Fitting a nanobody to a strand and a helix on an acetyltransferase

A protein surface that mixes aromatic rings, exposed backbone and charges of both signs is a difficult chemical problem. A binder has to cover the greasy patches without stranding polar groups away from water. The target here, a bacterial N-acetyltransferase domain-containing protein, offers such a surface where a strand lies beside a helix. The structures and binding outcomes that follow all come from computer prediction, and none from experiment.

Target sequence: MALRFEEKAPSPQEFCDLRVKAGLSAKSLEAATIALPNSLYGVSVREGSALIAMGRVVGDGACNFEVVDIAVDPAYQGQGLGRAVMAYIDDYLGSVALPGSYVSMIADQPAFYEKLGYRLVAPASQGMTKAFTPRS

Starting nanobody: QVQLQESGGGLVQAGGSLRLSCAASGTTISRYAMGWYRQAPGKQREWVAGIFRSGFTLYADFVKGRFTISRDNAKNTVFLQMNSLKPEDTAVYYCNRLAVDEYGNYWPWGKGTQVTVSS

In silico complex, binder last:
């Protein structure tokens, strides 16, 4: 009911919790504690004190930006919160992008982002991944 | 300093309609997502609707379908069209920026406009 929008990244613990709740791969609390202060931009949506949606932008601030950690609590899906998060992110990117800036993401649901003006770049370019074993 | 002036409230019978206006000064609202809020006696102020710079709109579950938020950036004004009003919509209505700033603050609140819906 009482939704509140904040243009900042959430705390590490609530970030981790929302990722798992939304069906994304887990991040360790240690990784989140390092990562969140290094965000170029963050947005959080709350109902009361509870984090129910979020998004982040990472990158070098000029040449390369990546949209990451877009998540909406499943109980609140279908209410436009993902689009609201992306509206803030697009406003930020529009305010900071320079000639030659490249903005990308790895999308679980490409159709959602295509409606917002993002385009699939495969097969000309494709996402690649590799797992690295944590050191002990 | 930002000043917000709400108007358009009044007494209306259930099922009726009202159109609220919010004139802003001291800021250019086209730079912000804007929101409407309401506060009933003895309750906390609650979010009602938001409009983003792109024109995308979002509504609290309790008002979705009955209310429409809009803006006129040239007049520095945001609106709330309220249809099918119910007695539980009785409240003072306020506008503000949709997101708080980095310190957790909204702009100074206006006096609001009273909406009273009789059964």
């Amino acid at each position: 009911m009482a939704l509140r929008f904040e243009e900042k990244a959430p705390s590490p613990q609530e970030f981790c919790d929302l990722r798992v709740k939304a069906g994304l791969s887990a991040k360790s609390l240690e990784a989140a504690t390092i990562a969140l202060p290094n965000s170029l931009y963050g947005v959080s949506v709350r109902e009361g004190s509870a984090l129910i949606a979020m998004g982040r932008v990472v990158g070098d601030g000029a040449c390369n930006f990546e949209v990451v950690d877009i998540a909406v609590d499943p109980a609140y899906q279908g209410q436009g919160l993902g689009r609201a998060v992306m509206a803030y992110i697009d406003d930020y990117l529009g305010s900071v992008a320079l000639p030659g800036s490249y903005v990308s993401m790895i999308a679980d649901q490409p159709a959602f982002y295509e409606k917002l003006g993002y385009r699939l770049v495969a097969p000309a370019s494709q996402g690649m991944t590799k797992a690295f074993t944590p050191r002990s | 300093q930002v000043q917000l002036q709400e108007s358009g409230g009044g007494l209306v019978q259930a099922g009726g309609s009202l159109r609220l206006s919010c004139a802003a000064s001291g800021t250019t609202i086209s730079r912000y997502a804007m929101g409407w809020y309401r506060q009933a006696p003895g309750k906390q102020r609650e979010w009602v609707a938001g409009i983003f710079r792109s024109g995308f709109t979002l509504y609290a579950d309790f008002v979705k379908g009955r209310f429409t938020i809009s803006r006129d950036n040239a007049k520095n004004t945001v609106f709330l069209q309220m249809n099918s009003l119910k007695p539980e919509d009785t409240a003072v209505y306020y506008c503000n920026r949709l997101a708080v700033d980095e310190y957790g603050n909204y702009w100074p609140w206006g006096k609001g406009t009273q909406v009273t819906v009789s059964s």

Residues are numbered sequentially along each chain, not by an antibody scheme. At the start, the nanobody's framework residue Trp47 rests on target Leu3 and Phe5. From its CDR2 loop, Phe52 covers target Ala84, Ala87 and Tyr88, while Phe56 and Leu58 lie near the start of that helix. In CDR3, Leu98 and Ala99 meet target Phe5, and Val100 hydrogen bonds to it backbone to backbone.

Each mutant carries replacements in the nanobody and is compared with the template, the best design up to that point.

What does T28D + A33I do in CDR1? Prediction: the effect is positive, and this mutant becomes the template. Binder Ile33 sits against target Tyr88, which alanine only grazed, while position 28 has no steady contact before or after. The pose shifts, and binder Arg53 gains a salt bridge to target Glu7 and a backbone hydrogen bond to Asp91. Better coverage of the tyrosine may help, but the replacements are not tested separately.

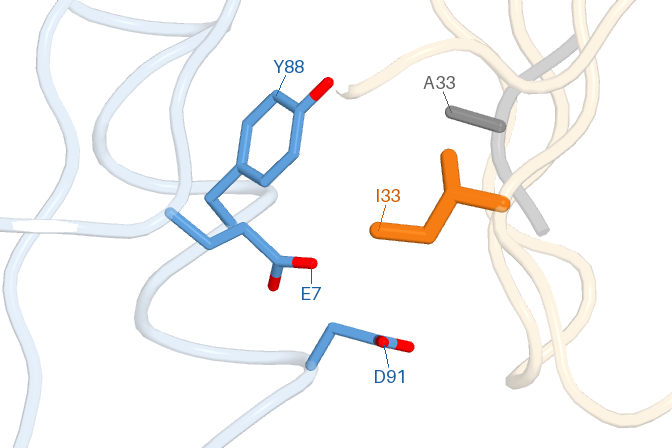
A33I near target Glu7, Tyr88 and Asp91, with the old side chain gray, the new one orange and target residues blue. Only one of the repeated predictions is pictured each time, with dashes for its possible hydrogen bonds; the text follows the consensus of the predictions, so the two can differ.

How does F56W + E102P, in CDR2 and CDR3, compare? Prediction: there is little change, so the template stays. In a shifted pose, the larger Trp56 covers target Gly80, Arg83 and Ala84, where phenylalanine covered Arg83 and Ala87. Pro102 remains peripheral. Binder Arg97 takes over the salt bridge to target Glu7 from Arg53, so gains and losses may cancel.

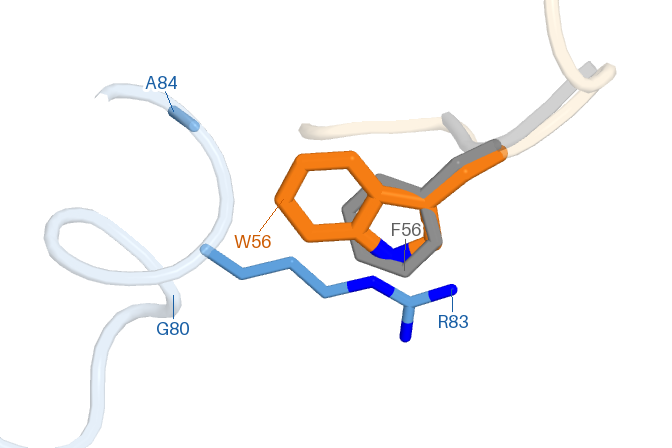
F56W beside target Gly80, Arg83 and Ala84, with the old binder laid onto the new pose.

What happens with R53Y + L98D, in the same two loops? Prediction: the effect is strongly negative, and the nanobody cannot be placed reliably. The template's Arg53 forms salt bridges with target Glu7 and Asp91, which tyrosine cannot do. Asp98 also brings a charge to a position bordering target Phe5 and Tyr88. Either could be costly.

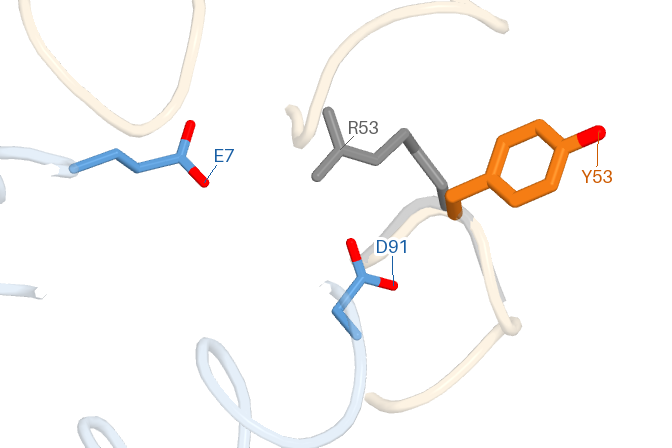
R53Y beside target Glu7 and Asp91, with the mutant laid onto the template's pose.

Where does V100I + Y106P, both in CDR3, take the design? Prediction: a large negative effect, with no dependable binding mode. Binder Val100 lies against target Arg4 and Glu6 while its backbone pairs with Phe5, and Tyr106 only brushes Leu3 and Arg4. Isoleucine adds bulk at the strand and proline restricts the backbone, so a disturbed loop is one possible cause.

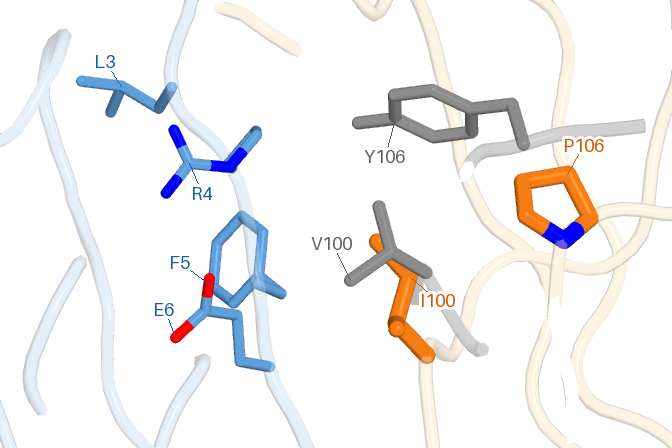
V100I and Y106P with target Leu3, Arg4, Phe5 and Glu6.

And A99V + Y106W, also in CDR3? Prediction: this is strongly negative, leaving the pose uncertain. Binder Ala99 nestles among target Phe5, Glu7 and Tyr88, where a branched valine may not fit. Tryptophan enlarges the peripheral residue 106 at the same time, so the cause is unresolved.

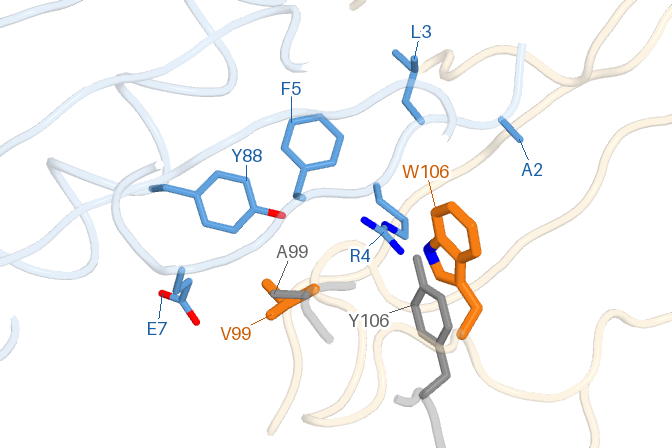
A99V and Y106W near target Leu3, Arg4, Phe5, Glu7 and Tyr88.

What comes of I33L + S54G, in CDR1 and CDR2? Prediction: the effect is large and negative. Yet binder Leu33 still meets target Tyr88, and Gly54 keeps serine's backbone hydrogen bond to Asp91. Binder Gly104 gains a backbone hydrogen bond to target Arg4, while Ala99 loses touch with Glu7 and Tyr88, and Val100 with Arg4. Looser CDR3 packing may contribute, though these contacts hardly explain so big a drop.

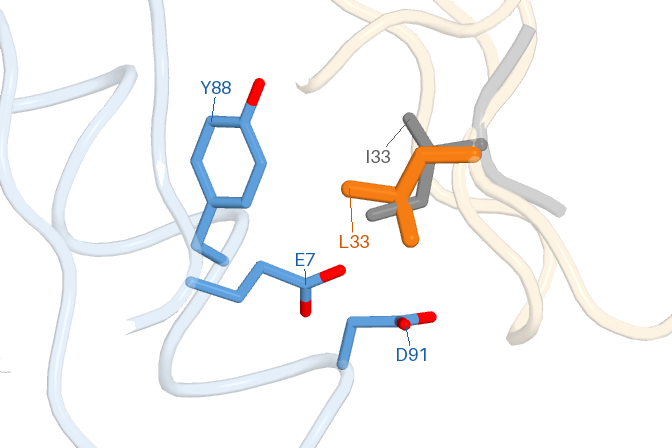
I33L near target Glu7, Tyr88 and Asp91.

How does CDR3 take L98F + V100I? Prediction: the outcome is strongly negative. Binder Phe98 presses against target Phe5 and Tyr88, which leucine only skimmed, and makes a backbone hydrogen bond with Tyr88. Ile100 keeps valine's contacts. The contacts do not account for the loss, a reminder that more touching need not mean a better design.

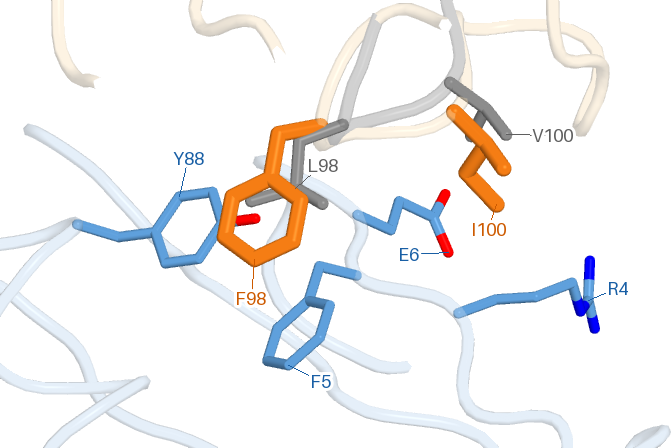
L98F and V100I against target Arg4, Phe5, Glu6 and Tyr88.

What does S54E + L58E do to CDR2? Prediction: the effect is roughly neutral, and the template is kept. Binder Glu58 trades leucine's packing against target Arg83 and Ala84 for a salt bridge to Arg83. Glu54 keeps the backbone hydrogen bond to target Asp91 and reaches Gly94 and Ser95, but puts its negative charge close to that aspartate. Attraction and repulsion plausibly offset each other.

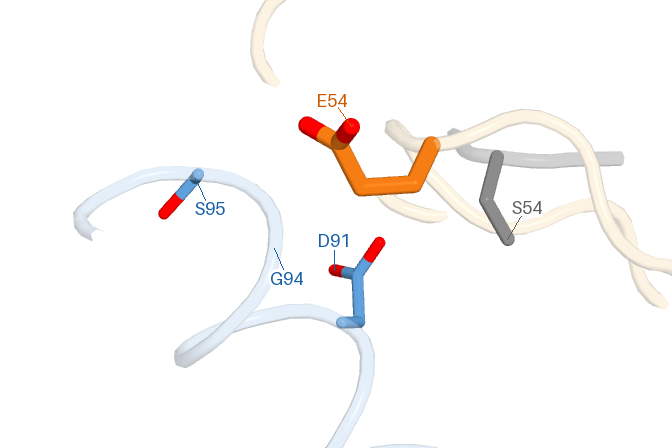
S54E beside target Asp91, Gly94 and Ser95.

How does R53K + A99P fare, across CDR2 and CDR3? Prediction: a heavily negative effect, with no trustworthy placement. Lysine keeps the charge at binder position 53 but lacks the broad guanidinium group that engages target Glu7 and Asp91. Proline at 99 constrains the backbone beside target Phe5 and Tyr88, right before the strand-pairing residue. Either might be responsible.

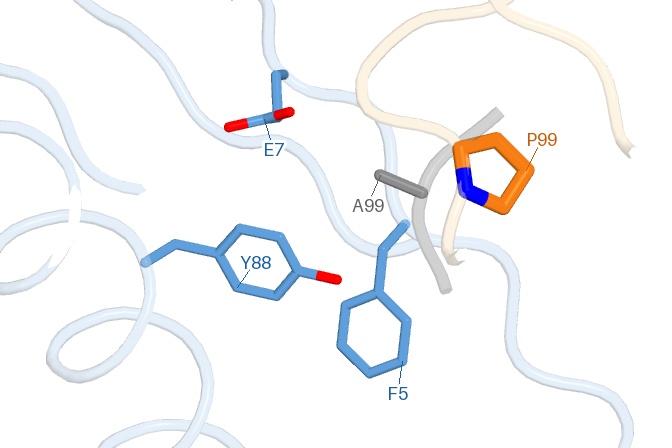
A99P near target Phe5, Glu7 and Tyr88, with the mutant laid onto the template's pose.

What about I33A + V100E, in CDR1 and CDR3? Prediction: the effect is positive, giving a new template. Binder Glu100 forms a salt bridge with target Arg4, where valine could only pack, and its backbone now pairs with Glu7 as well as Phe5. These gains seem to outweigh the nearby like charge of target Glu6. The pose shifts and Arg53 lets go of Glu7, while the restored Ala33 still contacts Tyr88. Only T28D and V100E now differ from the start, so Ile33 is dispensable here.

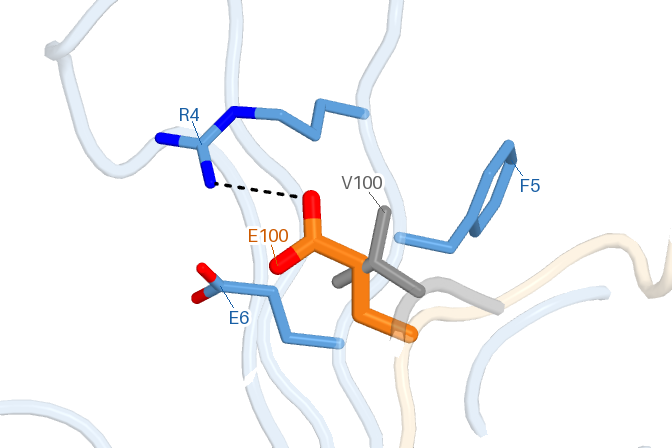
V100E beside target Arg4, Phe5 and Glu6.

What follows from A33D + L58I, in CDR1 and CDR2? Prediction: a sharply negative effect, and no well-defined complex. Aspartate puts a charge where binder Ala33 meets the ring of target Tyr88. Isoleucine moves the branch point of Leu58, which fits against target Phe5 and Gly80. Burying the charge looks costly, but the shape change may matter too.

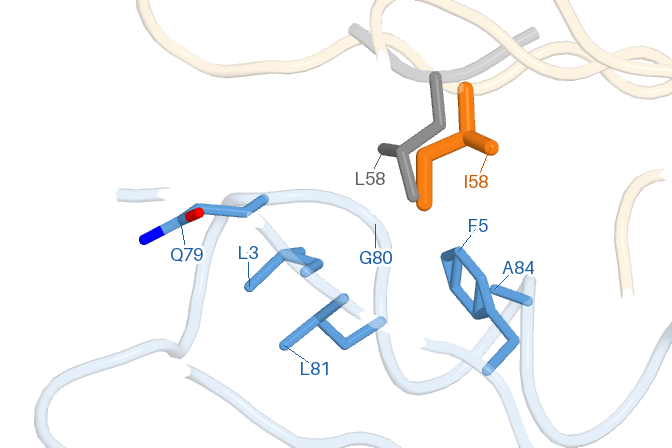
L58I near target Leu3, Phe5, Gly80, Leu81 and Ala84.

How does F56Y + E100K, in CDR2 and CDR3, turn out? Prediction: the effect is negative. Binder Lys100 keeps the backbone pairing with target Phe5 and Glu7 but loses the Arg4 salt bridge and the packing against Glu6. Tyr56 stays on target Arg83 and Ala84 and hydrogen bonds to the backbone of Gly80. The lost salt bridge is the likelier cause, although it is not isolated.

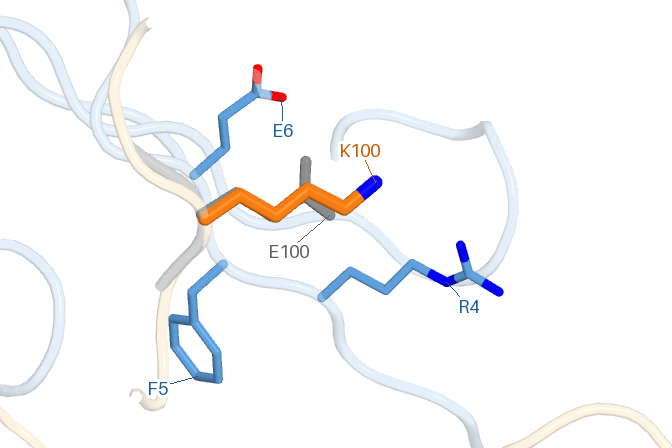
E100K beside target Arg4, Phe5 and Glu6.

What does L98N + E102R do in CDR3? Prediction: the result is positive, and both replacements pass into the template. Binder Asn98 exchanges leucine's contact with target Phe5 for a hydrogen bond to Tyr88, a good role for a small, neutral amide. Arg102, like the glutamate before it, only skirts target Glu7 and Lys8. The hydrogen bond is the visible gain, but the charge reversal could also help near the target's acidic residues.

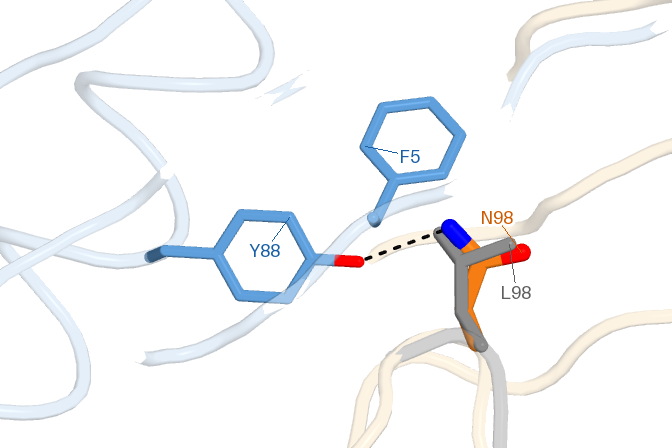
L98N beside target Phe5 and Tyr88.

Where does E100G + R102I leave the same loop? Prediction: the effect is strongly negative, and the pose becomes unreliable. Glycine removes the binder side chain that pairs with target Arg4 and may loosen the backbone that runs along the strand. Ile102 swaps a charge for a hydrophobic group at the rim, by target Glu7 and Lys8, which may add to the cost.

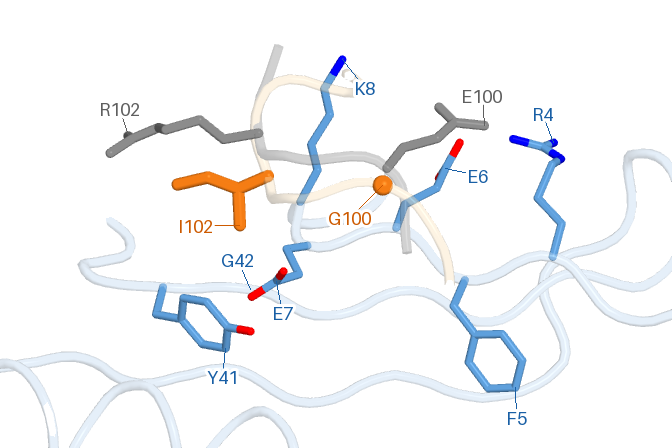
E100G and R102I near target Arg4 through Lys8, with the mutant laid onto the template's pose.

What is the effect of R53L + N98Y, in CDR2 and CDR3? Prediction: it is large and negative, with no convincing docked arrangement. Leucine cannot maintain binder Arg53's salt bridge to target Asp91. Tyrosine is much bulkier than Asn98 and may not reproduce its hydrogen bond to target Tyr88. Two polar anchors are thus at risk together.

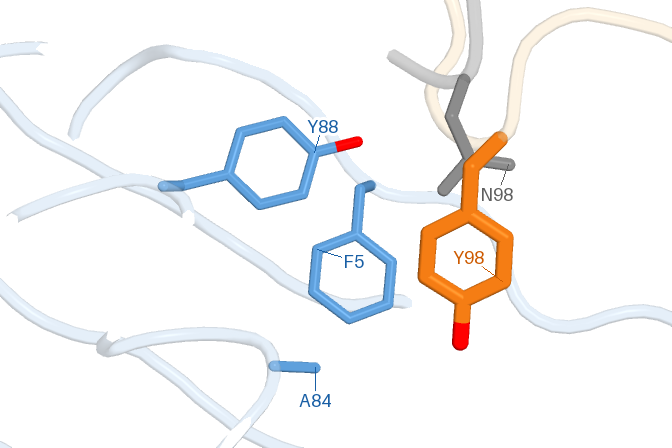
N98Y near target Phe5, Ala84 and Tyr88.

How does CDR2 respond to F52L + L58V? Prediction: the effect is steeply negative. Binder Leu52 still reaches target Ala87 and Tyr88 but no longer Ala84. Val58 only grazes target Phe5 and Ala84, where leucine sat firmly on Phe5 and Gly80. Binder Glu100 gains packing against target Arg4, but Arg53 loses its Asp91 salt bridge. The smaller side chains probably leave the hydrophobic patch underfilled.

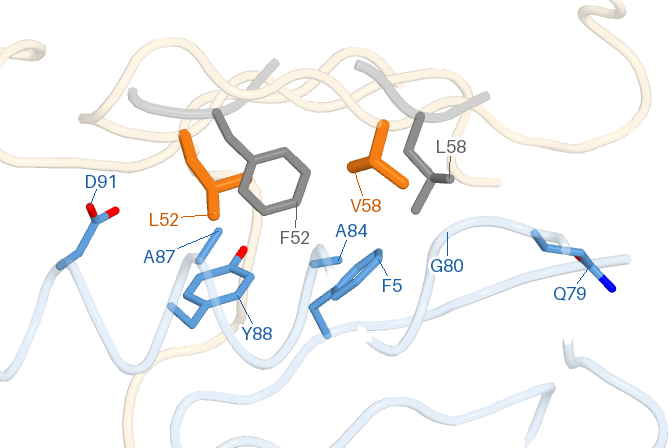
F52L and L58V near target Phe5, Gly80, Ala84, Ala87 and Tyr88.

The best design overall is the L98N + E102R mutant, which carries T28D + L98N + V100E + E102R relative to the start. It is predicted to be far better than the starting nanobody, and its interface is modelled with confidence.

Final nanobody: QVQLQESGGGLVQAGGSLRLSCAASGTDISRYAMGWYRQAPGKQREWVAGIFRSGFTLYADFVKGRFTISRDNAKNTVFLQMNSLKPEDTAVYYCNRNAEDRYGNYWPWGKGTQVTVSS

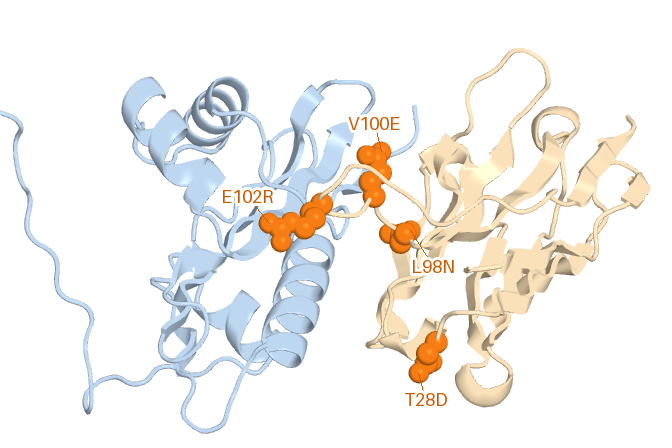
The final complex, with the target pale blue, the nanobody pale orange and the side chains that differ from the start as orange spheres.

For this target, the predictions favor a well-filled hydrophobic center. Binder Trp47 and Leu58 cover target Phe5, aromatic residues at 52 and 56 lie along the helix, and small Ala99 fits against Phe5 and Tyr88. Either alanine or isoleucine at 33 can meet Tyr88.

Around that center, they favor matched polar partners: binder Glu100 for target Arg4, Arg53 for Asp91, Arg97 for Glu7 and Asn98 for Tyr88. The backbone of residue 100 pairs with target Phe5 and Glu7.

Because replacements come in pairs, the warnings are tentative. The predictions argue against replacing Arg53, enlarging Ala99, shrinking Phe52 and Leu58 together, or placing aspartate at 33 or 98. They also disfavor large aromatic rings at 98 and isoleucine, lysine or glycine at 100.